User: What surface of the YqzH-like protein does this antibody Fv cover?

Target: MKNLQDAFYNWLSIKVVSNARPNDKAAQETLAYFDAVLKEDYHVEKILQIEEKEDLYYVHYMHQGEKKSMRFPKELVDFMLQAIEKEPHKYPIIE

Starting Fv: VH: QVQLQQSGPELVKPGASVKISCKASGYTFTSYYISWVKQRPGEGPEWIGRIDPGNGSTSSTGKFKDKATLTADKSSNTAYIHLSSLTSEDSAVYFCARLAPGEPLDYWGQGTTLTVSS VL: DIQMTQSPASLSASVGEAVTITCRLSENFLNIIAWYQQKQGKSPQLLVYRIFRRAEGVPSRFSGSGSGTQFSLKINSLQPEDFGTYYCQHGPLGLITFGGGTKLEIK

Modelled complex:
Amino acid sequence: MKNLQDAFYNWLSIKVVSNARPNDKAAQETLAYFDAVLKEDYHVEKILQIEEKEDLYYVHYMHQGEKKSMRFPKELVDFMLQAIEKEPHKYPIIE
Amino acid sequence: QVQLQQSGPELVKPGASVKISCKASGYTFTSYYISWVKQRPGEGPEWIGRIDPGNGSTSSTGKFKDKATLTADKSSNTAYIHLSSLTSEDSAVYFCARLAPGEPLDYWGQGTTLTVSS
Amino acid sequence: DIQMTQSPASLSASVGEAVTITCRLSENFLNIIAWYQQKQGKSPQLLVYRIFRRAEGVPSRFSGSGSGTQFSLKINSLQPEDFGTYYCQHGPLGLITFGGGTKLEIK
Repeated sequence: MKNLQDAFYNWLSIKVVSNARPNDKAAQETLAYFDAVLKEDYHVEKILQIEEKEDLYYVHYMHQGEKKSMRFPKELVDFMLQAIEKEPHKYPIIE
Repeated sequence: QVQLQQSGPELVKPGASVKISCKASGYTFTSYYISWVKQRPGEGPEWIGRIDPGNGSTSSTGKFKDKATLTADKSSNTAYIHLSSLTSEDSAVYFCARLAPGEPLDYWGQGTTLTVSS
Repeated sequence: DIQMTQSPASLSASVGEAVTITCRLSENFLNIIAWYQQKQGKSPQLLVYRIFRRAEGVPSRFSGSGSGTQFSLKINSLQPEDFGTYYCQHGPLGLITFGGGTKLEIK
């Protein structure tokens, strides 16, 4: 569970970045990497939706034939996008 | 039987340029990036950049932006690094390595030693 | 800026011992971690990718682990061929950074 939570944290963090930078191929590839981690390493069957509620993200997903959810503070998840936006020349968009 | 075969060692004068080749075999050349890595004696590897051989798109670190130019020739399955305005700081072993998108460097060339000597 | 610190810088151990090499990120930032072994005069070779998956042909005495900001490579029951230099790699957003290395020497 703890390693699955870390995998979802990484996935959600890059999902937020990829949504903000839709033409960034490297961000898309990094998102695909964590998609594969969730599916192949942790057997997550499907990600259903991401819900924003107050200061939290909720990720709803199918695992072991059951609908489950995890929650993350927005500040923690958004840190990655904020770090990239603070120094965009170190994280160029790669098309 | 993936193989990356690099060109032989180079001995050059300061201020010159050099082009190192990396010929790929055993896989579909355009399906993987080729990365280039510099390693000075006694130091760790340092990533230079990558090229998508399918469309020629490159990315590199800012340190190497004006030093290294990456190209690829699909017809010969060969990637190249061109190093310009050489100084003694460019003396190193240069490796090419295969990179699947979002994955590690899984196959490496044998390395090409570049010596810049006055 | 994400810094990556590898420790120890050097390590002496005997055949049959277990060792652990650590790579730490300054921030929890995309856990894309691989480990390489490099013998003197040779190119690096991939050992571990995706934190814990062994590359093809890598013996089971090599194992990767970690989460958050700290990642480790463990070598159980060292063999003579395991001596050399080990590097971790972090690779987010199409960018690749190597750790400073750990030189593993026979005692």

Advisor: It covers a mostly helical surface, with a hydrophobic patch around Ile14, Phe34, Met80 and Ile84, an acidic edge at Glu40 and Asp41, and the charged residues Lys25 and Glu29. Structures and outcomes here all come from a prediction model, with nothing measured in a lab. HC and LC mark the binder's heavy and light chains, each numbered sequentially. Every mutant is compared with the parent, the best design so far.

User: What happens with HC Y33E and LC F52L?

Advisor: This mutant is expected to reduce affinity. HC Tyr33 lies against target Glu29 and hydrogen-bonds to it. Glutamate instead forms a salt bridge with target Lys25, but probably suffers repulsion from Glu29. LC Leu52 also loses the phenylalanine's contact with target Asp41.

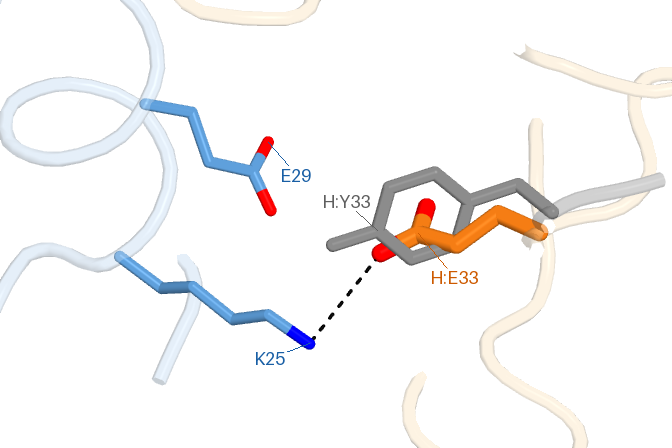
HC Y33E near target Lys25 and Glu29, with the old side chain gray, the new one orange and target residues blue. Throughout, dashed lines are the polar contacts of just the one model drawn; a bond that most other predictions lack is treated as absent in the text.

User: And HC Y33N with LC N31L?

Advisor: Predicted affinity is reduced. HC Asn33 hardly reaches target Glu29. LC Leu31 keeps the backbone hydrogen bond to target Asn10, but its nonpolar side chain cannot replace asparagine's bond to Asp6. Either loss could be responsible.

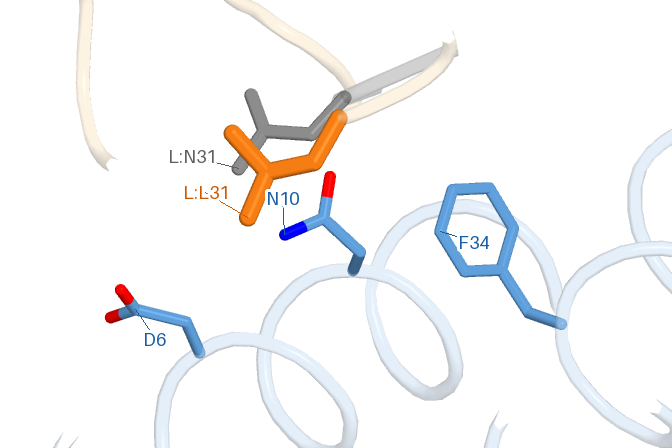
LC N31L beside target Asp6, Asn10 and Phe34.

User: What about LC P92S and L93W?

Advisor: They are expected to reduce affinity greatly. In the parent, LC Pro92 grazes target Thr30, while LC Leu93 fits against target Ala27 and Ile84. Tryptophan may be too bulky there, but the mutant cannot be placed reliably on the target, so its contacts are unknown.

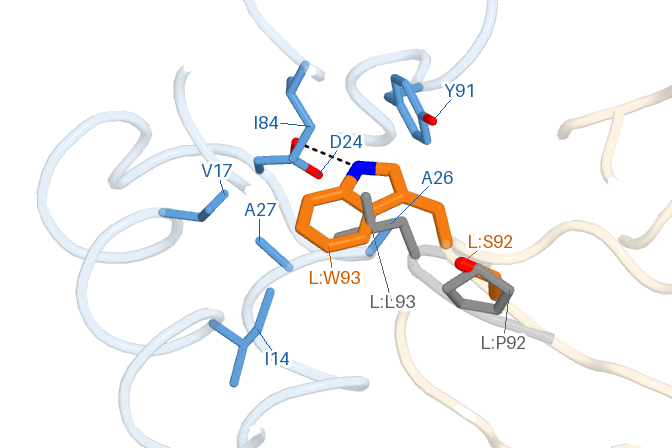
LC L93W and P92S, with target residues including Ala27, Ile84 and Tyr91.

User: How do HC G102H and LC G91E fare?

Advisor: The pair is expected to enhance affinity, making this the new parent. HC His102 rests on target Tyr33, which glycine only skims, while LC position 91 has no stable target contact either way. Nearby, LC Asn28 gains a hydrogen bond to target Asp6, and LC Leu93 trades its backbone bond to target Thr30 for contact with Tyr91. The histidine's packing plausibly helps, though neither change is tested alone.

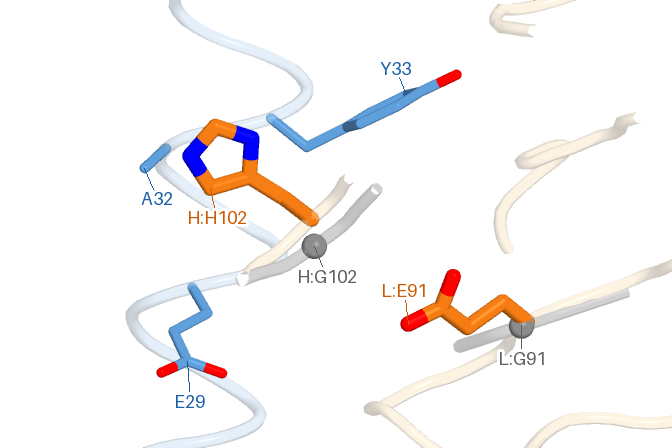
HC G102H and LC G91E, with target Glu29, Ala32 and Tyr33.

User: What do HC S57T and LC R50Y do?

Advisor: A large reduction in affinity is expected. HC Ser57 is peripheral, but the parent's LC Arg50 lies along target Tyr33, Ala36 and Val37 and forms salt bridges with Glu40 and Asp41. Losing that charge is a likely cause, although the mutant yields no trustworthy complex to inspect.

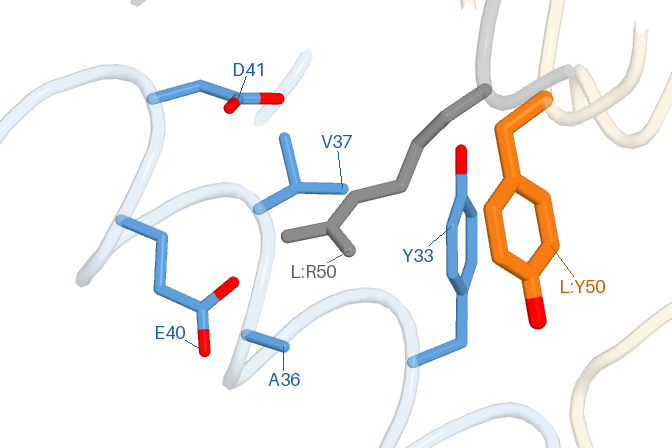
LC R50Y with target Tyr33, Ala36, Val37, Glu40 and Asp41.

User: And LC N31D with P92L?

Advisor: These are expected to enhance affinity, and both carry forward. LC Asp31 gives up asparagine's hydrogen bond to target Asp6, bonds to the backbone of Met1 and stays against Asn10. A negative charge may suit the target's amino terminus. LC Leu92 adds contact with target Tyr91, and LC Phe29 with target Phe79 and Ala83, so the benefit may be shared.

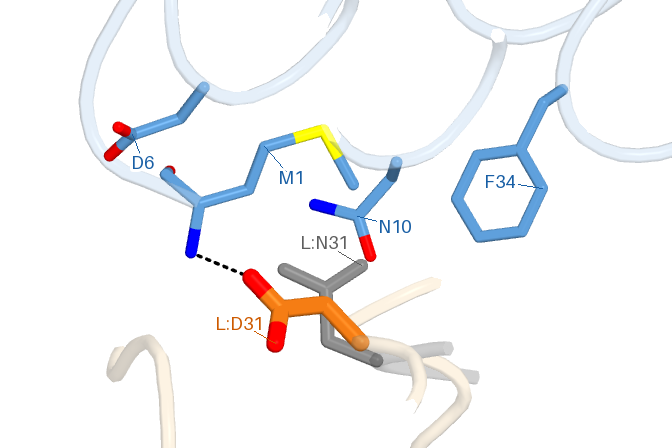
LC N31D among target Met1, Asp6, Asn10 and Phe34.

User: What follows from LC L30H and L93F?

Advisor: Predicted affinity is sharply reduced. Both leucines sit on the hydrophobic patch. LC His30 gains a hydrogen bond to target Ser13 but puts a polar ring against Ile14, Phe34 and Met80. LC Phe93 leaves target Ala26 and Ala27 for Ile14 and Val17. Contacts persist, so the cost may lie in polarity or shape.

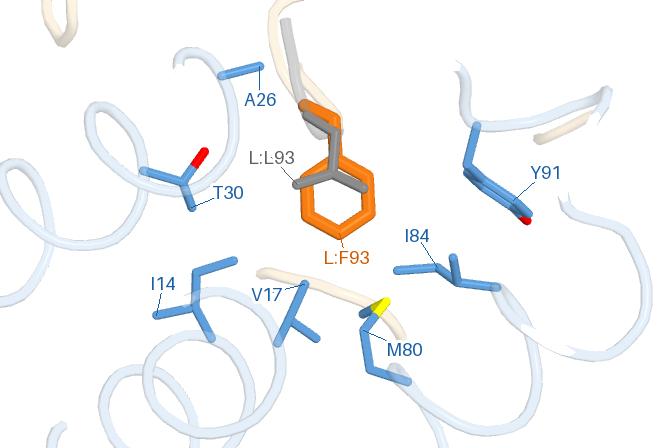
LC L93F amid target Ile14, Val17, Met80, Ile84 and Tyr91.

User: How about HC S57G and LC I32W?

Advisor: This combination is expected to reduce affinity substantially. LC Ile32 contacts target Tyr33 and Phe34, whereas tryptophan meets Thr30 and Tyr33. Its bulk may shift the interface, since LC Leu30 loses target Ile14 and LC Asp31 loses its bond to target Met1. HC Gly57 gives up only a faint contact with target Ile94.

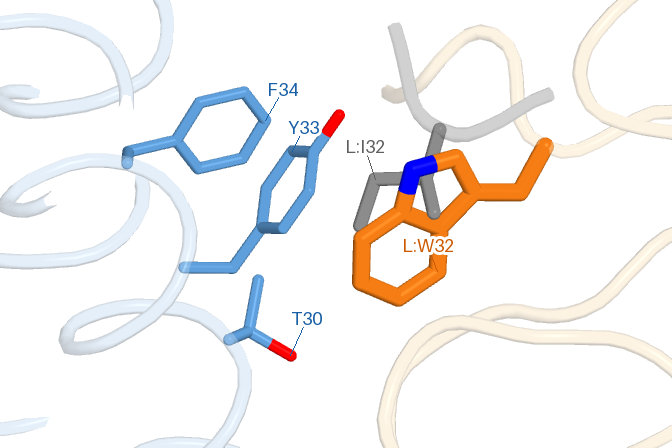
LC I32W beside target Thr30, Tyr33 and Phe34.

User: What about LC R50V with I51Y?

Advisor: Reduced affinity is expected. LC Val50 still touches target Tyr33 but lacks arginine's salt bridges to Glu40 and Asp41. LC position 51 moves from target Met1 to Ala7 and Val37, which apparently does not compensate.

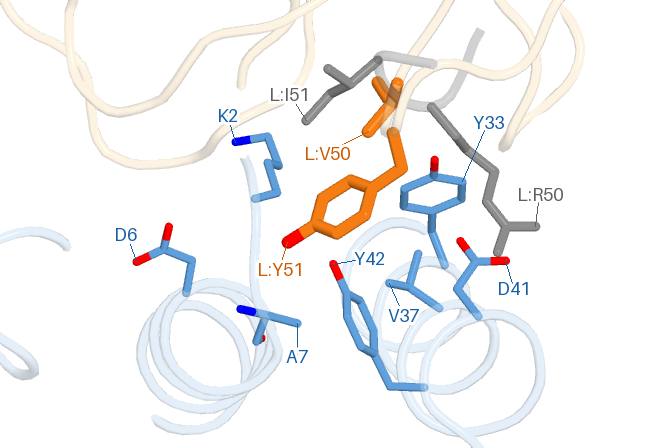
LC I51Y and R50V, with target residues including Ala7, Tyr33, Val37 and Asp41.

User: And HC P101E with LC G94A?

Advisor: Predicted affinity is essentially unchanged, so the parent stays. HC Glu101 loses proline's contact with target Glu29, while LC Ala94, like glycine, only brushes the target near Ala26. The proline contact appears dispensable.

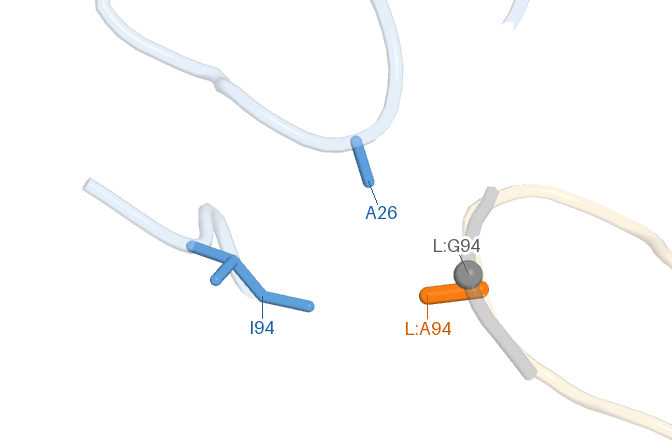
LC G94A near target Ala26 and Ile94.

User: What is the effect of HC H102K and LC D31H?

Advisor: They are expected to reduce affinity. HC Lys102 keeps contact with target Tyr33 and adds Ala32. LC His31 stays on target Asn10 but leaves Met1 for Asp6, and LC Phe29 and Leu30 lose some packing. The disturbed LC loop seems the likelier cause.

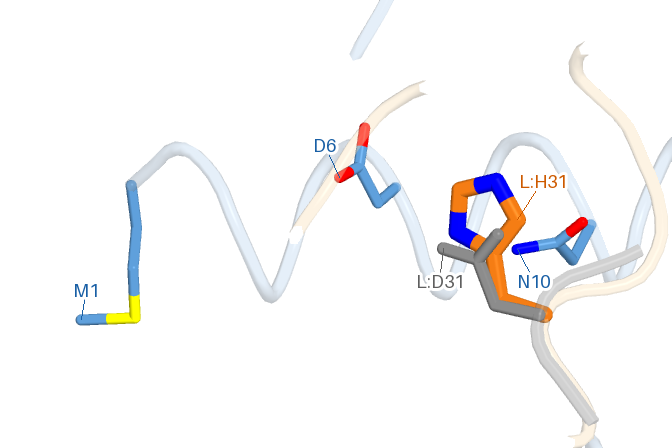
LC D31H with target Met1, Asp6 and Asn10.

User: How do HC S57K and E103K compare?

Advisor: Enhanced affinity is expected, and this mutant becomes the parent. HC Lys57 just grazes target Glu95, as serine does Ile94, and HC position 103 makes no lasting contact before or after. The contacts do not explain the gain, though added positive charge may suit this acidic surface.

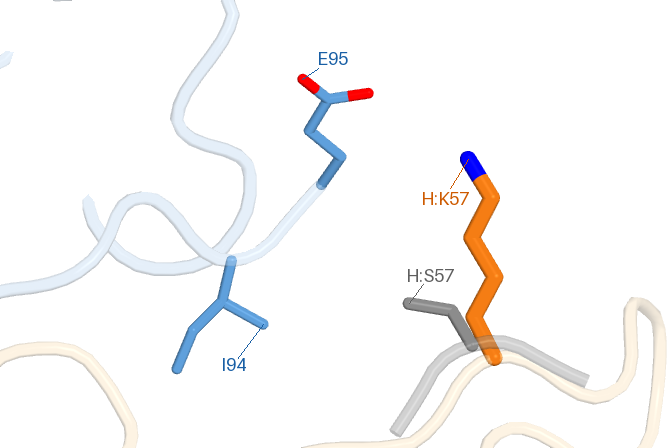
HC S57K near target Ile94 and Glu95.

User: What about LC I33Y and R53S?

Advisor: The prediction is reduced affinity. LC position 33 is marginal to the interface with either side chain. LC Ser53 loses arginine's salt bridge to target Asp41, which probably accounts for the drop.

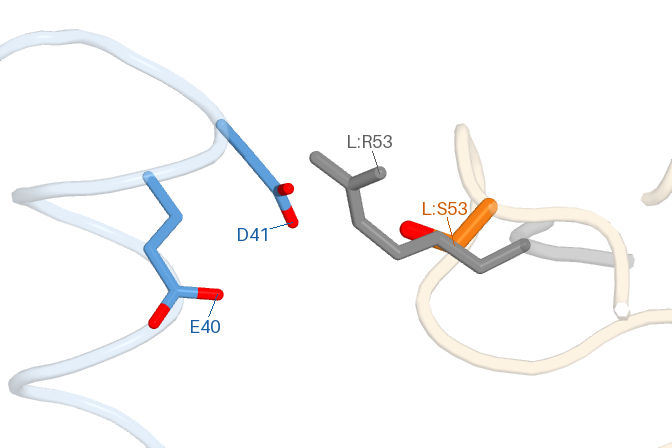
LC R53S beside target Glu40 and Asp41.

User: And LC D31P with I51V?

Advisor: This pair is expected to reduce affinity severely. LC Pro31 contacts target Asn10 and Phe34 but, lacking a backbone NH and a polar side chain, loses the hydrogen bonds to Asn10 and Met1. LC Val51 and Ser67 also lose target Met1, suggesting that the hold on the terminus comes undone.

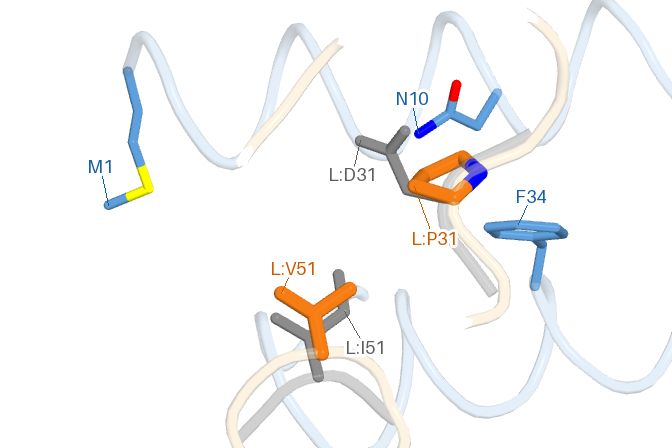
LC D31P and I51V, with target Met1, Asn10 and Phe34.

User: What happens with HC K57Q and LC R50M?

Advisor: Expected affinity is greatly reduced. LC Met50 retains contact with target Tyr33 but loses Ala36 and the salt bridges to Glu40 and Asp41. HC Gln57, like lysine, scarcely meets target Glu95. Both changes remove positive charge, and a long neutral side chain seems a poor substitute for LC Arg50.

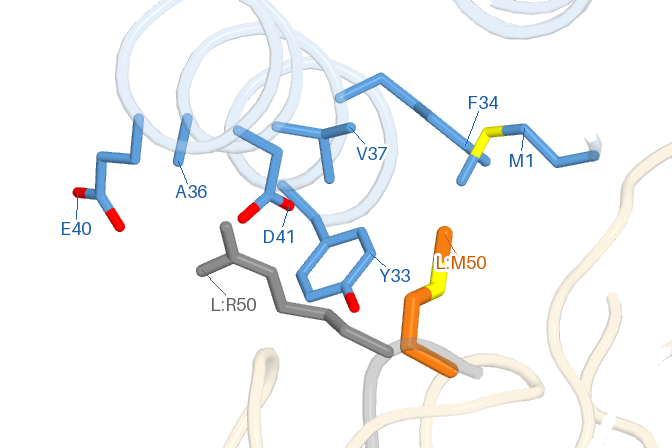
LC R50M with target residues including Tyr33, Ala36, Glu40 and Asp41.

User: How about HC R50N and LC F52T?

Advisor: Affinity is expected to stay about level, and the parent is kept. HC Asn50 loses arginine's salt bridge to target Glu29, and LC Thr52 loses phenylalanine's contact with target Asp41. Neither seems essential, so a modelled salt bridge is not automatically valuable.

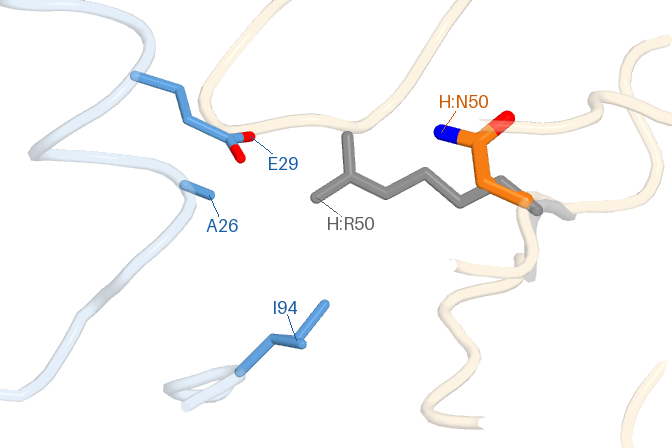
HC R50N with target Ala26, Glu29 and Ile94.

User: What do HC S59W and LC D31W do?

Advisor: Together they are expected to reduce affinity. HC Trp59 contacts target Ile94, as serine does. LC Trp31 keeps target Asn10 but exchanges Met1 for Asp6, and LC Gly66 and Ser67 also release target Met1, the probable cost.

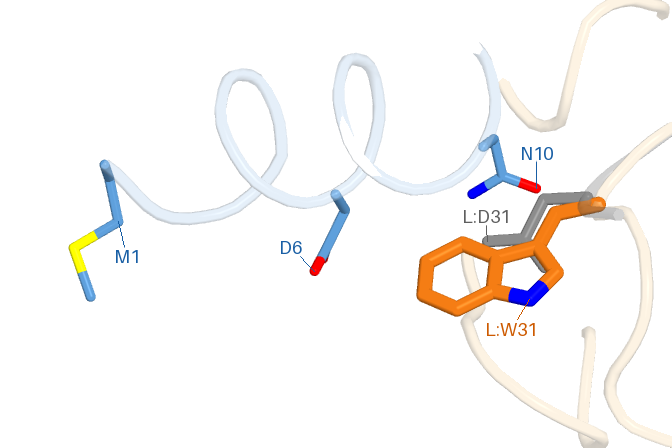
LC D31W near target Met1, Asp6 and Asn10.

User: And LC I51V with L93V?

Advisor: A reduction in affinity is predicted. LC Val51 retains little of isoleucine's contact with target Met1. LC Val93 touches target Ala26 and Ala27 but no longer reaches Met80, Ile84 or Tyr91. Either valine may simply be too short.

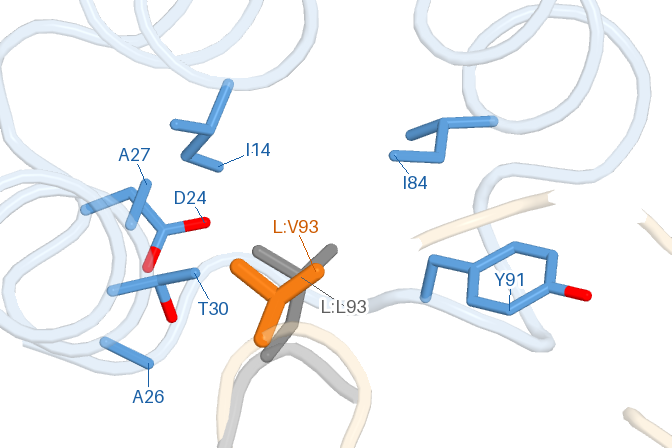
LC L93V with target residues including Ala26, Ala27, Ile84 and Tyr91.

User: Which design is best overall?

Advisor: The one carrying HC S57K, G102H and E103K with LC N31D, G91E and P92L. Together these are expected to enhance affinity greatly over the start, and the interface is predicted with confidence.

Its sequence is: VH: QVQLQQSGPELVKPGASVKISCKASGYTFTSYYISWVKQRPGEGPEWIGRIDPGNGKTSSTGKFKDKATLTADKSSNTAYIHLSSLTSEDSAVYFCARLAPHKPLDYWGQGTTLTVSS VL: DIQMTQSPASLSASVGEAVTITCRLSENFLDIIAWYQQKQGKSPQLLVYRIFRRAEGVPSRFSGSGSGTQFSLKINSLQPEDFGTYYCQHELLGLITFGGGTKLEIK

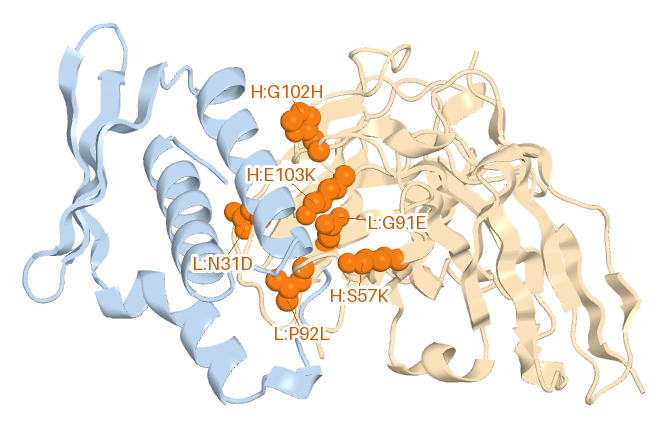
The whole final complex, with the target pale blue, the binder pale orange and side chains that differ from the start as orange spheres.

User: What does this target want from a binder?

Advisor: Because the changes come in pairs, preferences at single positions are inferences. The predictions favor an interface carried mainly by the LC. On the hydrophobic patch and its rim, they favor LC Phe29 and the medium-sized aliphatic side chains of LC Leu30, Ile32, Leu92 and Leu93. At the acidic edge they favor LC Arg50 and Arg53, and around target Met1, LC Asp31 and Ile51. On the HC, they favor Tyr33 against target Glu29, HC His102 against target Tyr33, and perhaps positive charge at the periphery.

They tolerate the replacements tried for HC Arg50 and Pro101. They disfavor neutral side chains at LC 50 or 53, aromatic rings at LC 30, 32 or 93, a shorter side chain at LC 93, proline or large rings at LC 31, and glutamate or asparagine at HC 33.